# Antibody swaps against the copper chaperone CopZ

The target is the copper chaperone CopZ from Acidobacteriota: MPLKSLEIVGMSCGHCVKAVTMALQDLPGVDVKDVKVGQALIDADDHVVTTAELTAAIEEAGFTLASVRAA

The starting antibody Fv, numbered sequentially along each chain: VH: QVQLVQSGAEVKKPGSSVKVSCKASGGTFSTRDIHWVRQAPGQGLEWIGRIYPIRGIANYNQKFKGRATITADKSTSTAYMELSSLRSEDTAVYYCARYPSGLTGALAYWGQGTLVTVSS VL: QIQLTQSPSSLSASVGDRVTITCSASSSVDFLYWYQQKPGKAPKAWIYYGDSLVSGVPSRFSGSGSGTDYTLTISSLQPEDFATYYCQQRSKNLATFGGGTKVEIK

Folding the sequences together gives this model.
């Protein structure tokens, strides 16, 4: 699966990393590699998971997905 | 307010199947997992599985693989859990449950429970 | 699959007692939760992420732990605290409940 770097805005709390991790791991086709304040690193197949689904997951966690890049 | 309303109690014979429904209201159905949990009389909670409604993809406790089927109908905001080849040990209250957001992840919304009794 | 072992399975205590319940996982868990359940009722979410109280949970409750070993503590047991407590883990798309700890009046 291609490695992707997610830029996430609004992460400032002690549980923000856990919230983002859980939101992403619940998505089919996503394997979470690392999450830190402002960034998540994931393996994701573009044919399985869309940027819209990634955006929705991050927004439901309370944050904003600013960008998705191939890593 | 998120509410989960389940179908009514059922009495089943061994070897048959049961399908329990869970209608969700007051929240985004398609973007949140719905979990199924059962509790036999006098026993603890047992996780059966979950579904991601957008894709209709379910994951199961290995104990129930091959017998449990979890599905969702987005048009009616309803999830279903079907358990086949019923045995007396499957007598339990079956719950659907949901968490409100990614911030906590705790199953804070529970249906009222559906008693399934398996007896000959 | 990760297995959760709660200890003790039951305990008897008096109002005012300090109560400690443990939850041990067979391998490190991503997320650990605690639930309170009273007879005839659905479980209530109680503690999330191992250490944080759900809104409305009294401050006499606390949670601690990381990795494989977690505890729930009631600093001074009250009559409304007599219930069964369950731990639950989530790892990726899977979850497991502990066997429960029933807290009874002595």
């Amino acid at each position: 699966m291609p490695l992707k770097s997610l830029e996430i805005v609004g992460m400032s709390c002690g549980h923000c990393v856990k919230a983002v991790t859980m939101a992403l791991q619940d998505l089919p086709g996503v394997d979470v590699k690392d999450v830190k304040v402002g960034q998540a690193l994931i393996d994701a197949d573009d044919h399985v998971v869309t940027t819209a689904e990634l955006t929705a997951a991050i927004e439901e966690a309370g944050f904003t997905l600013a960008s998705v890049r191939a890593a | 307010q998120v509410q989960l309303v389940q179908s009514g109690a059922e009495v089943k014979k061994p070897g048959s199947s049961v399908k329990v429904s869970c209608k969700a209201s007051g929240g985004t159905f398609s973007t949140r997992d719905i979990h199924w949990v059962r509790q036999a009389p006098g026993q603890g909670l047992e996780w059966i599985g979950r579904i991601y409604p957008i894709r209709g993809i379910a994951n199961y406790n290995q104990k129930f693989k091959g017998r449990a089927t979890i599905t969702a109908d987005k048009s009616t905001s309803t999830a279903y859990m079907e358990l086949s080849s019923l045995r007396s040990e499957d007598t339990a209250v079956y719950y659907c449950a949901r968490y409100p957001s990614g911030l906590t992840g705790a199953l804070a919304y529970w249906g009222q429970g559906t008693l399934v009794t398996v007896s000959s | 699959q990760i297995q959760l072992t709660q200890s003790p399975s039951s305990l008897s205590a008096s109002v005012g007692d300090r109560v400690t319940i443990t939850c041990s996982a067979s391998s490190s868990v991503d997320f650990l939760y605690w639930y309170q359940q009273k007879p005839g009722k659905a479980p209530k979410a109680w503690i999330y992420y191992g250490d944080s109280l759900v809104s409305g949970v009294p401050s006499r409750f606390s949670g601690s732990g990381s990795g494989t070993d977690y505890t729930l503590t009631i600093s001074s047991l009250q009559p409304e605290d007599f219930a069964t407590y369950y731990c639950q883990q989530r790892s990726k798309n899977l979850a497991t409940f502990g066997g429960g700890t029933k807290v009874e009046i002595k």

All structures and binding effects here are predictions from computer-built interfaces, not measurements.

## Round 1: L:K92R

What happens when L:K92R exchanges one positive side chain for another in CDR-L3? The calculation has no real preference, and the starting design remains the incumbent.

The backbone of L:K92 hydrogen-bonds to Q25 (target residues carry no prefix; H: and L: mark the antibody's heavy and light chains). Arginine only grazes Q25 and D31, while H:R55 gains contacts with P28 and V48, possibly offsetting the loss.

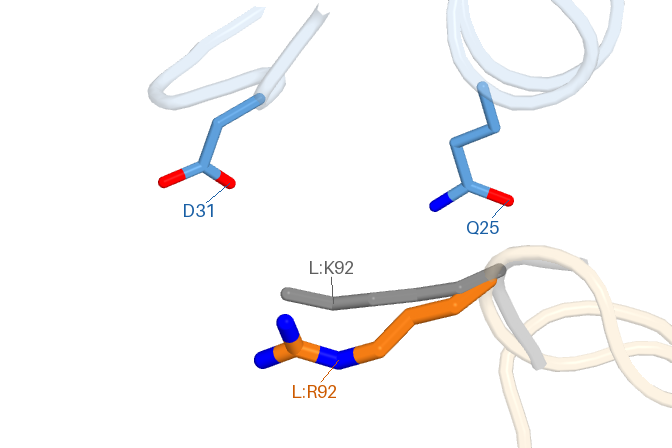
L:K92R near Q25 and D31, with the old side chain gray, the new one orange and target residues blue. Only one of the repeated predictions is pictured each time, with dashes for its possible hydrogen bonds; the text counts only contacts that most of the models share.

## Round 2: H:G105V, L:F31K, L:S52R

How does the design fare with H:G105V in CDR-H3, L:F31K in CDR-L1 and L:S52R in CDR-L2? The calculation strongly disfavors the set, and it is dropped.

In the incumbent, L:F31 lies against the helical residues K18, T21, M22 and Q25, L:S52 hydrogen-bonds to H15, and H:G105 skims M22. The variant cannot be placed reliably, so its contacts are unknown. Lysine might repel K18, or valine might crowd M22, but no swap can be singled out.

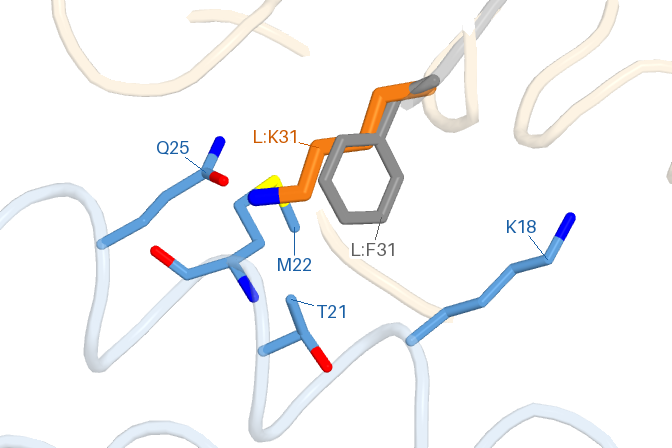
L:F31K laid onto the incumbent's pose beside K18, T21, M22 and Q25.

## Round 3: L:Y49W, L:D51T, L:K92E

What about L:Y49W and L:D51T in CDR-L2, together with the charge reversal L:K92E? They come out about level with the incumbent, which stays.

The larger tryptophan keeps tyrosine's contacts with H15 and K18 and also reaches A19. However, L:T51 loses aspartate's faint touch on H15, L:S52 loses its hydrogen bond there, and L:E92 lets go of Q25. H:R55 again gains contacts with P28 and V48, so gains and losses may cancel.

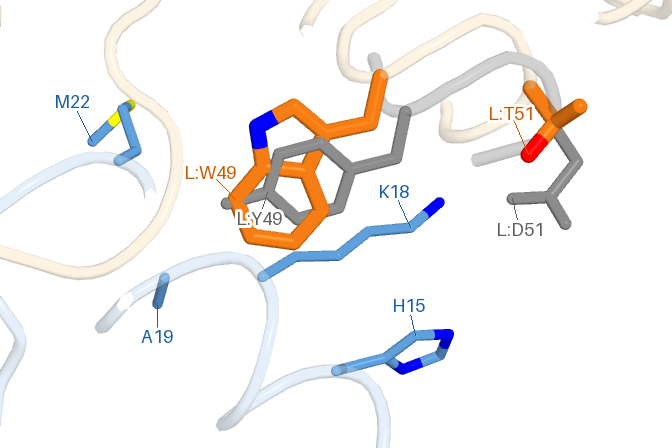
L:Y49W and L:D51T with H15, K18, A19 and M22.

## Round 4: H:R50H, H:G105V, L:R90L

Where do H:R50H in CDR-H2, H:G105V and L:R90L in CDR-L3 leave the design? It is heavily disfavored, so the incumbent stands.

Both original arginines hold the helical residue D26: H:R50 hydrogen-bonds to its backbone, and L:R90 forms a salt bridge while leaning on M22. No dependable pose emerges for the variant. Disturbing D26's partners is a plausible cause, but so is putting valine beside M22, a swap shared with round 2.

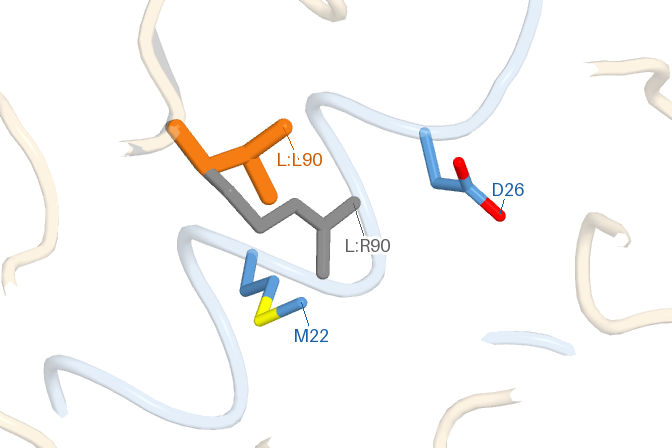
L:R90L with M22 and D26.

## Round 5: L:N93G

What follows when L:N93G removes a CDR-L3 side chain? The calculation strongly favors the swap, making this the new incumbent.

Asparagine only brushes Q25 and D26, whereas glycine hydrogen-bonds to D26 through its backbone. Its flexibility may let the loop settle closer. The gain could also reflect wider adjustments: H:T31 meets A56 and H:R55 moves its hydrogen bond from the backbone of V48 to that of P28, although H:Y99 loses its bond to D26.

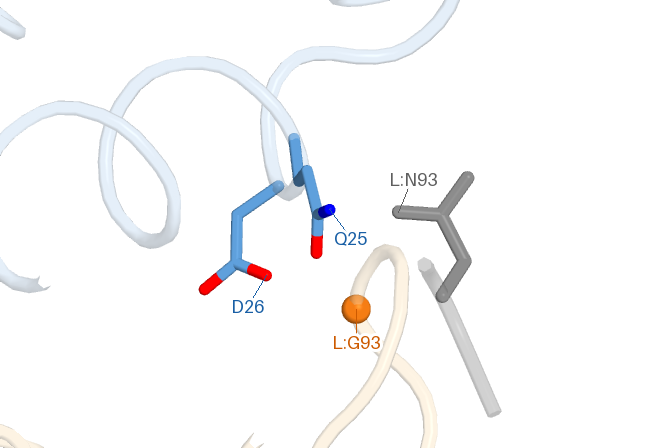
L:N93G beside Q25 and D26.

## Round 6: H:I54L, L:R90H, L:K92R

How do H:I54L in CDR-H2, L:R90H and L:K92R perform together? They are favored, and all are carried forward.

Leucine rests against E53 as isoleucine does, and L:R92 preserves the contact with Q25. The clearest change is at L:90, where histidine keeps M22 but trades the salt bridge to D26 for a hydrogen bond and close packing. A compact polar ring may suit this spot, though its effect is not isolated. Meanwhile, L:Y49 loses contact with M22.

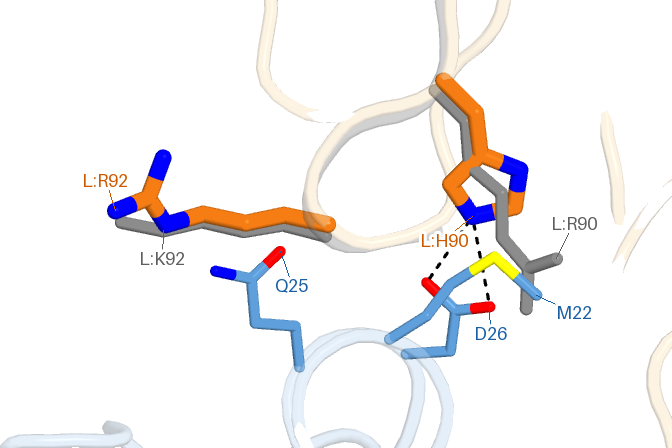
L:R90H and L:K92R with M22, Q25 and D26.

## Round 7: H:T28N, H:R55M, L:D51L

What comes of combining H:T28N in CDR-H1, H:R55M in CDR-H2 and L:D51L? The combination is disfavored by a wide margin and set aside.

H:R55 forms a salt bridge with E53 and hydrogen-bonds to the backbone of P28. Methionine nestles among P28, V48, V49 and E53 but makes neither bond, and H:Y52 also loses its hydrogen bond to E53. These polar losses are a likely cause, though the swaps are not separated. H:N28 still only grazes E60, and L:L51 gives up a marginal contact with H15.

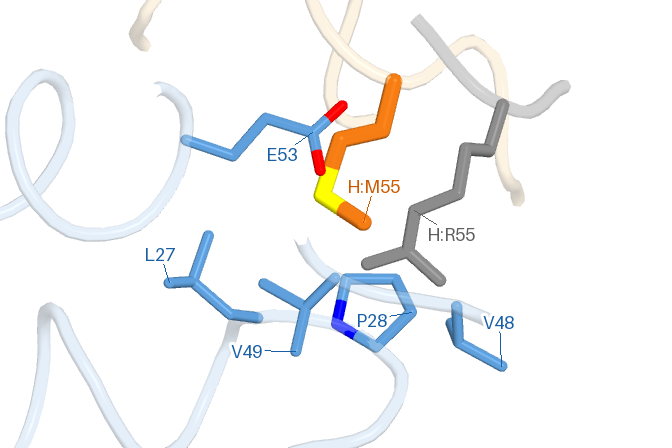
H:R55M among L27, P28, V48, V49 and E53.

## Round 8: H:T31L

How is H:T31L received in CDR-H1? The calculation disfavors it, so threonine stays.

Threonine sits against A56 on a target helix, while leucine makes only glancing contact with E53 and A56. The longer side chain apparently fits this surface less well.

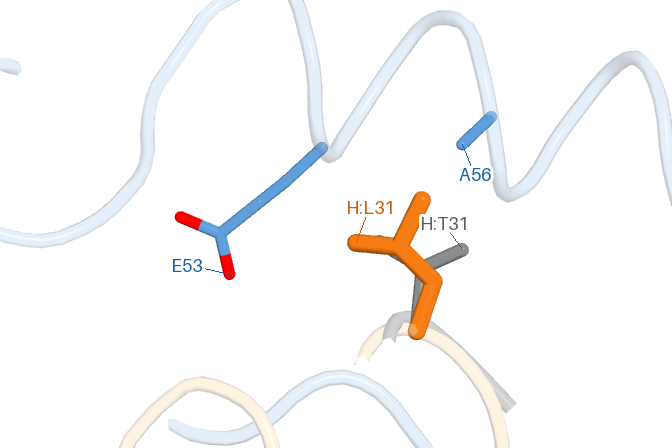
H:T31L near E53 and A56.

## Round 9: L:R92K

What does returning to lysine with L:R92K do? The result is essentially unchanged, and arginine is retained.

Both residues lie against Q25, with lysine adding a backbone hydrogen bond. Together with round 1, this suggests that round 6 owes its gain to H:I54L, L:R90H or both.

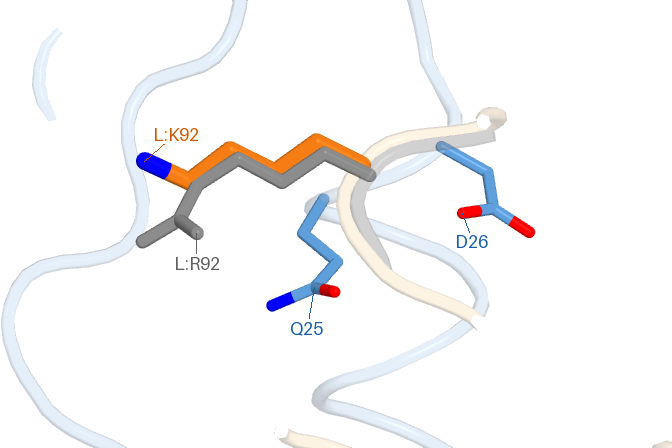
L:R92K beside Q25 and D26.

## Round 10: H:A106G

What if H:A106G trims a methyl group from CDR-H3? This variant is favored and becomes the incumbent.

Neither residue touches the target consistently, so direct contacts do not explain the result. Glycine may let the loop rearrange: H:L103 now reaches A19 and E60. Elsewhere, L:Y48 meets H15, while H:R32 loses its salt bridge to E60.

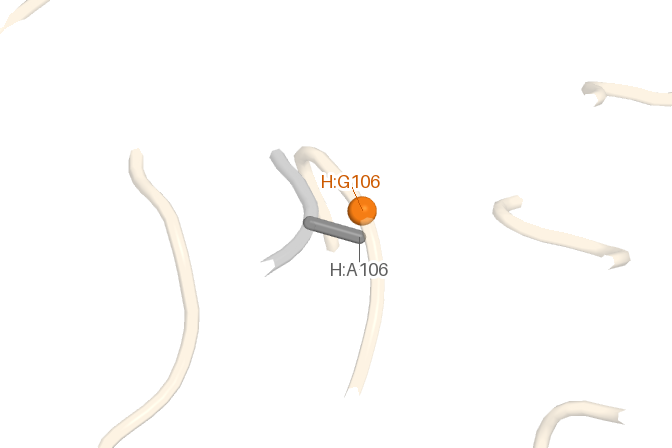
H:A106G, with no target residue close enough to draw.

## Round 11: L:F31T

How does L:F31T, a small polar residue replacing an aromatic one, compare? It is disfavored, and phenylalanine remains.

The ring spans K18, T21 and M22, whereas threonine reaches only M22. The contacts of H:L103 with A19 and L:Y48 with H15 also disappear. This helix face seems to prefer a broad, nonpolar cover.

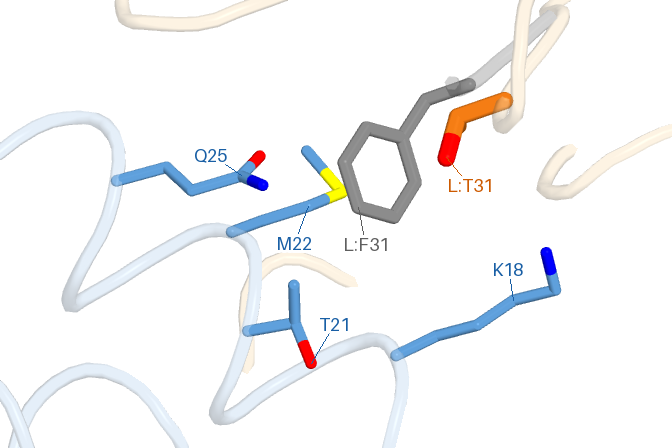
L:F31T with K18, T21, M22 and Q25.

## Round 12: H:D33F, H:L107F, L:G93Y

What is the effect of adding aromatics through H:D33F in CDR-H1, H:L107F in CDR-H3 and L:G93Y? The calculation is roughly indifferent, and none is kept.

H:F33 replaces a negative charge near the acidic D26 with a ring that rests against it, and H:R50 switches from D26's backbone to a salt bridge. L:Y93 loses glycine's hydrogen bond to D26, while H:107 has no stable target contact either way. The effects may offset one another, so this does not show that L:G93 is freely replaceable.

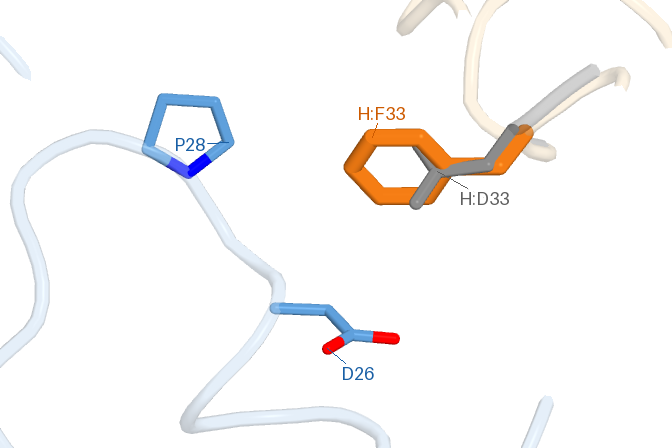
H:D33F near D26 and P28.

## Round 13: H:D33N

And what of H:D33N alone? It is neither favored nor disfavored, leaving the incumbent in place.

Asparagine removes the like charge beside D26 and hydrogen-bonds to its backbone. That sounds helpful, but the flat result suggests that the original repulsion costs little.

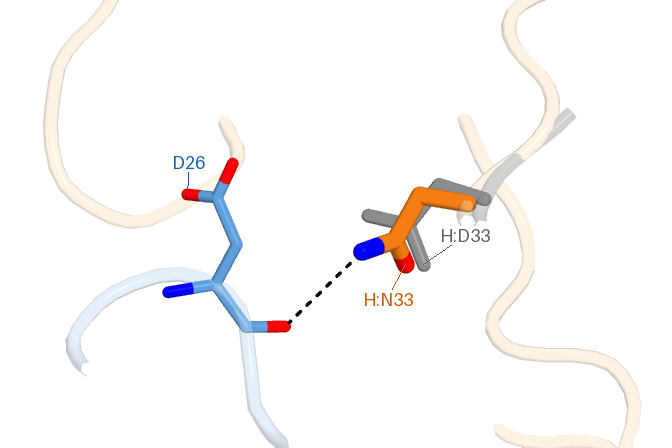
H:D33N beside D26.

## Round 14: L:H90F

What happens when L:H90F trades one ring for another? The calculation sharply disfavors it, so histidine stays.

Phenylalanine still presses against M22 and D26 but cannot supply histidine's hydrogen bond, and L:Y48 slips off H15. Covering a carboxylate without offering a polar partner is probably costly. That reading fits arginine and histidine both serving here, and the poor showing of the leucine-containing variant in round 4.

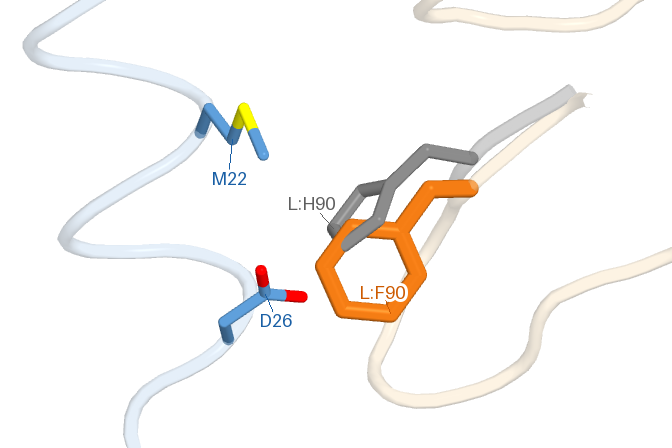
L:H90F with M22 and D26.

## Round 15: H:R55Y, L:D30E, L:Y48F

How do H:R55Y, L:D30E in CDR-L1 and the framework swap L:Y48F turn out? They are disfavored as a group and not adopted.

H:Y55 lies against E53 and bonds to its backbone, but gives up the salt bridge and the hold on P28. H:Y52 loses E53 as well. L:E30 turns a faint contact with Q25 into a hydrogen bond, and L:F48 keeps H15. As in round 7, disruption around E53 is the likeliest explanation, though it is not isolated.

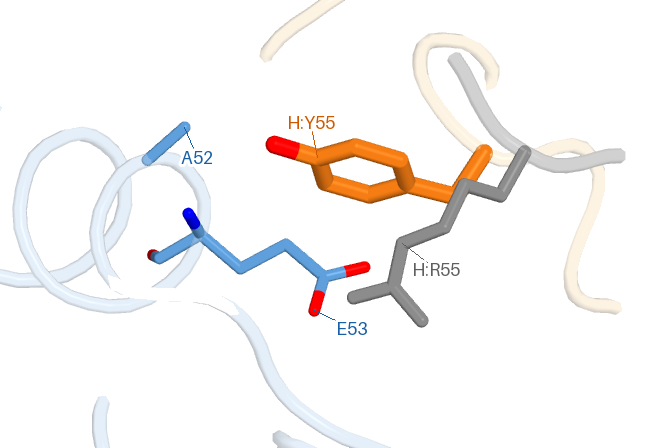
H:R55Y near A52 and E53, with the old binder laid onto the new pose.

## What CopZ wants from a binder

The best design overall is the incumbent from round 10, strongly favored over the start and with a confidently predicted interface. It carries H:I54L, H:A106G, L:R90H, L:K92R and L:N93G: VH: QVQLVQSGAEVKKPGSSVKVSCKASGGTFSTRDIHWVRQAPGQGLEWIGRIYPLRGIANYNQKFKGRATITADKSTSTAYMELSSLRSEDTAVYYCARYPSGLTGGLAYWGQGTLVTVSS VL: QIQLTQSPSSLSASVGDRVTITCSASSSVDFLYWYQQKPGKAPKAWIYYGDSLVSGVPSRFSGSGSGTDYTLTISSLQPEDFATYYCQQHSRGLATFGGGTKVEIK

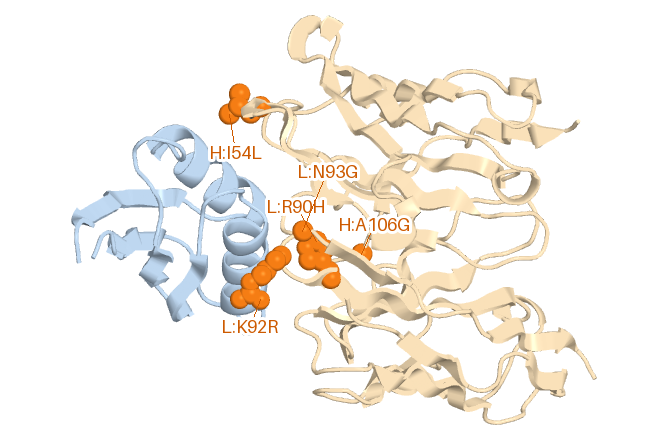
The final complex, with CopZ pale blue, the binder pale orange and side chains that differ from the start as orange spheres.

The predictions favor polar partners around D26: histidine at L:90, the backbone of glycine at L:93 and probably arginine at H:50. Along the helical stretch from H15 to A23, they favor broad coverage by the ring of L:F31, accompanied by L:Y48, L:Y49 and H:L103. Near E53 and P28, arginine at H:55 appears preferable alongside H:Y52, though that evidence comes from combined swaps. A small threonine at H:31 suits A56, and glycine at H:106 seems to help indirectly.

The calculation is tolerant of lysine or arginine at L:92, and of aspartate or asparagine at H:33. It argues against a nonpolar residue at L:90, shrinking L:F31 or lengthening H:T31 and, less certainly, against removing the charge at H:55 or placing valine at H:105.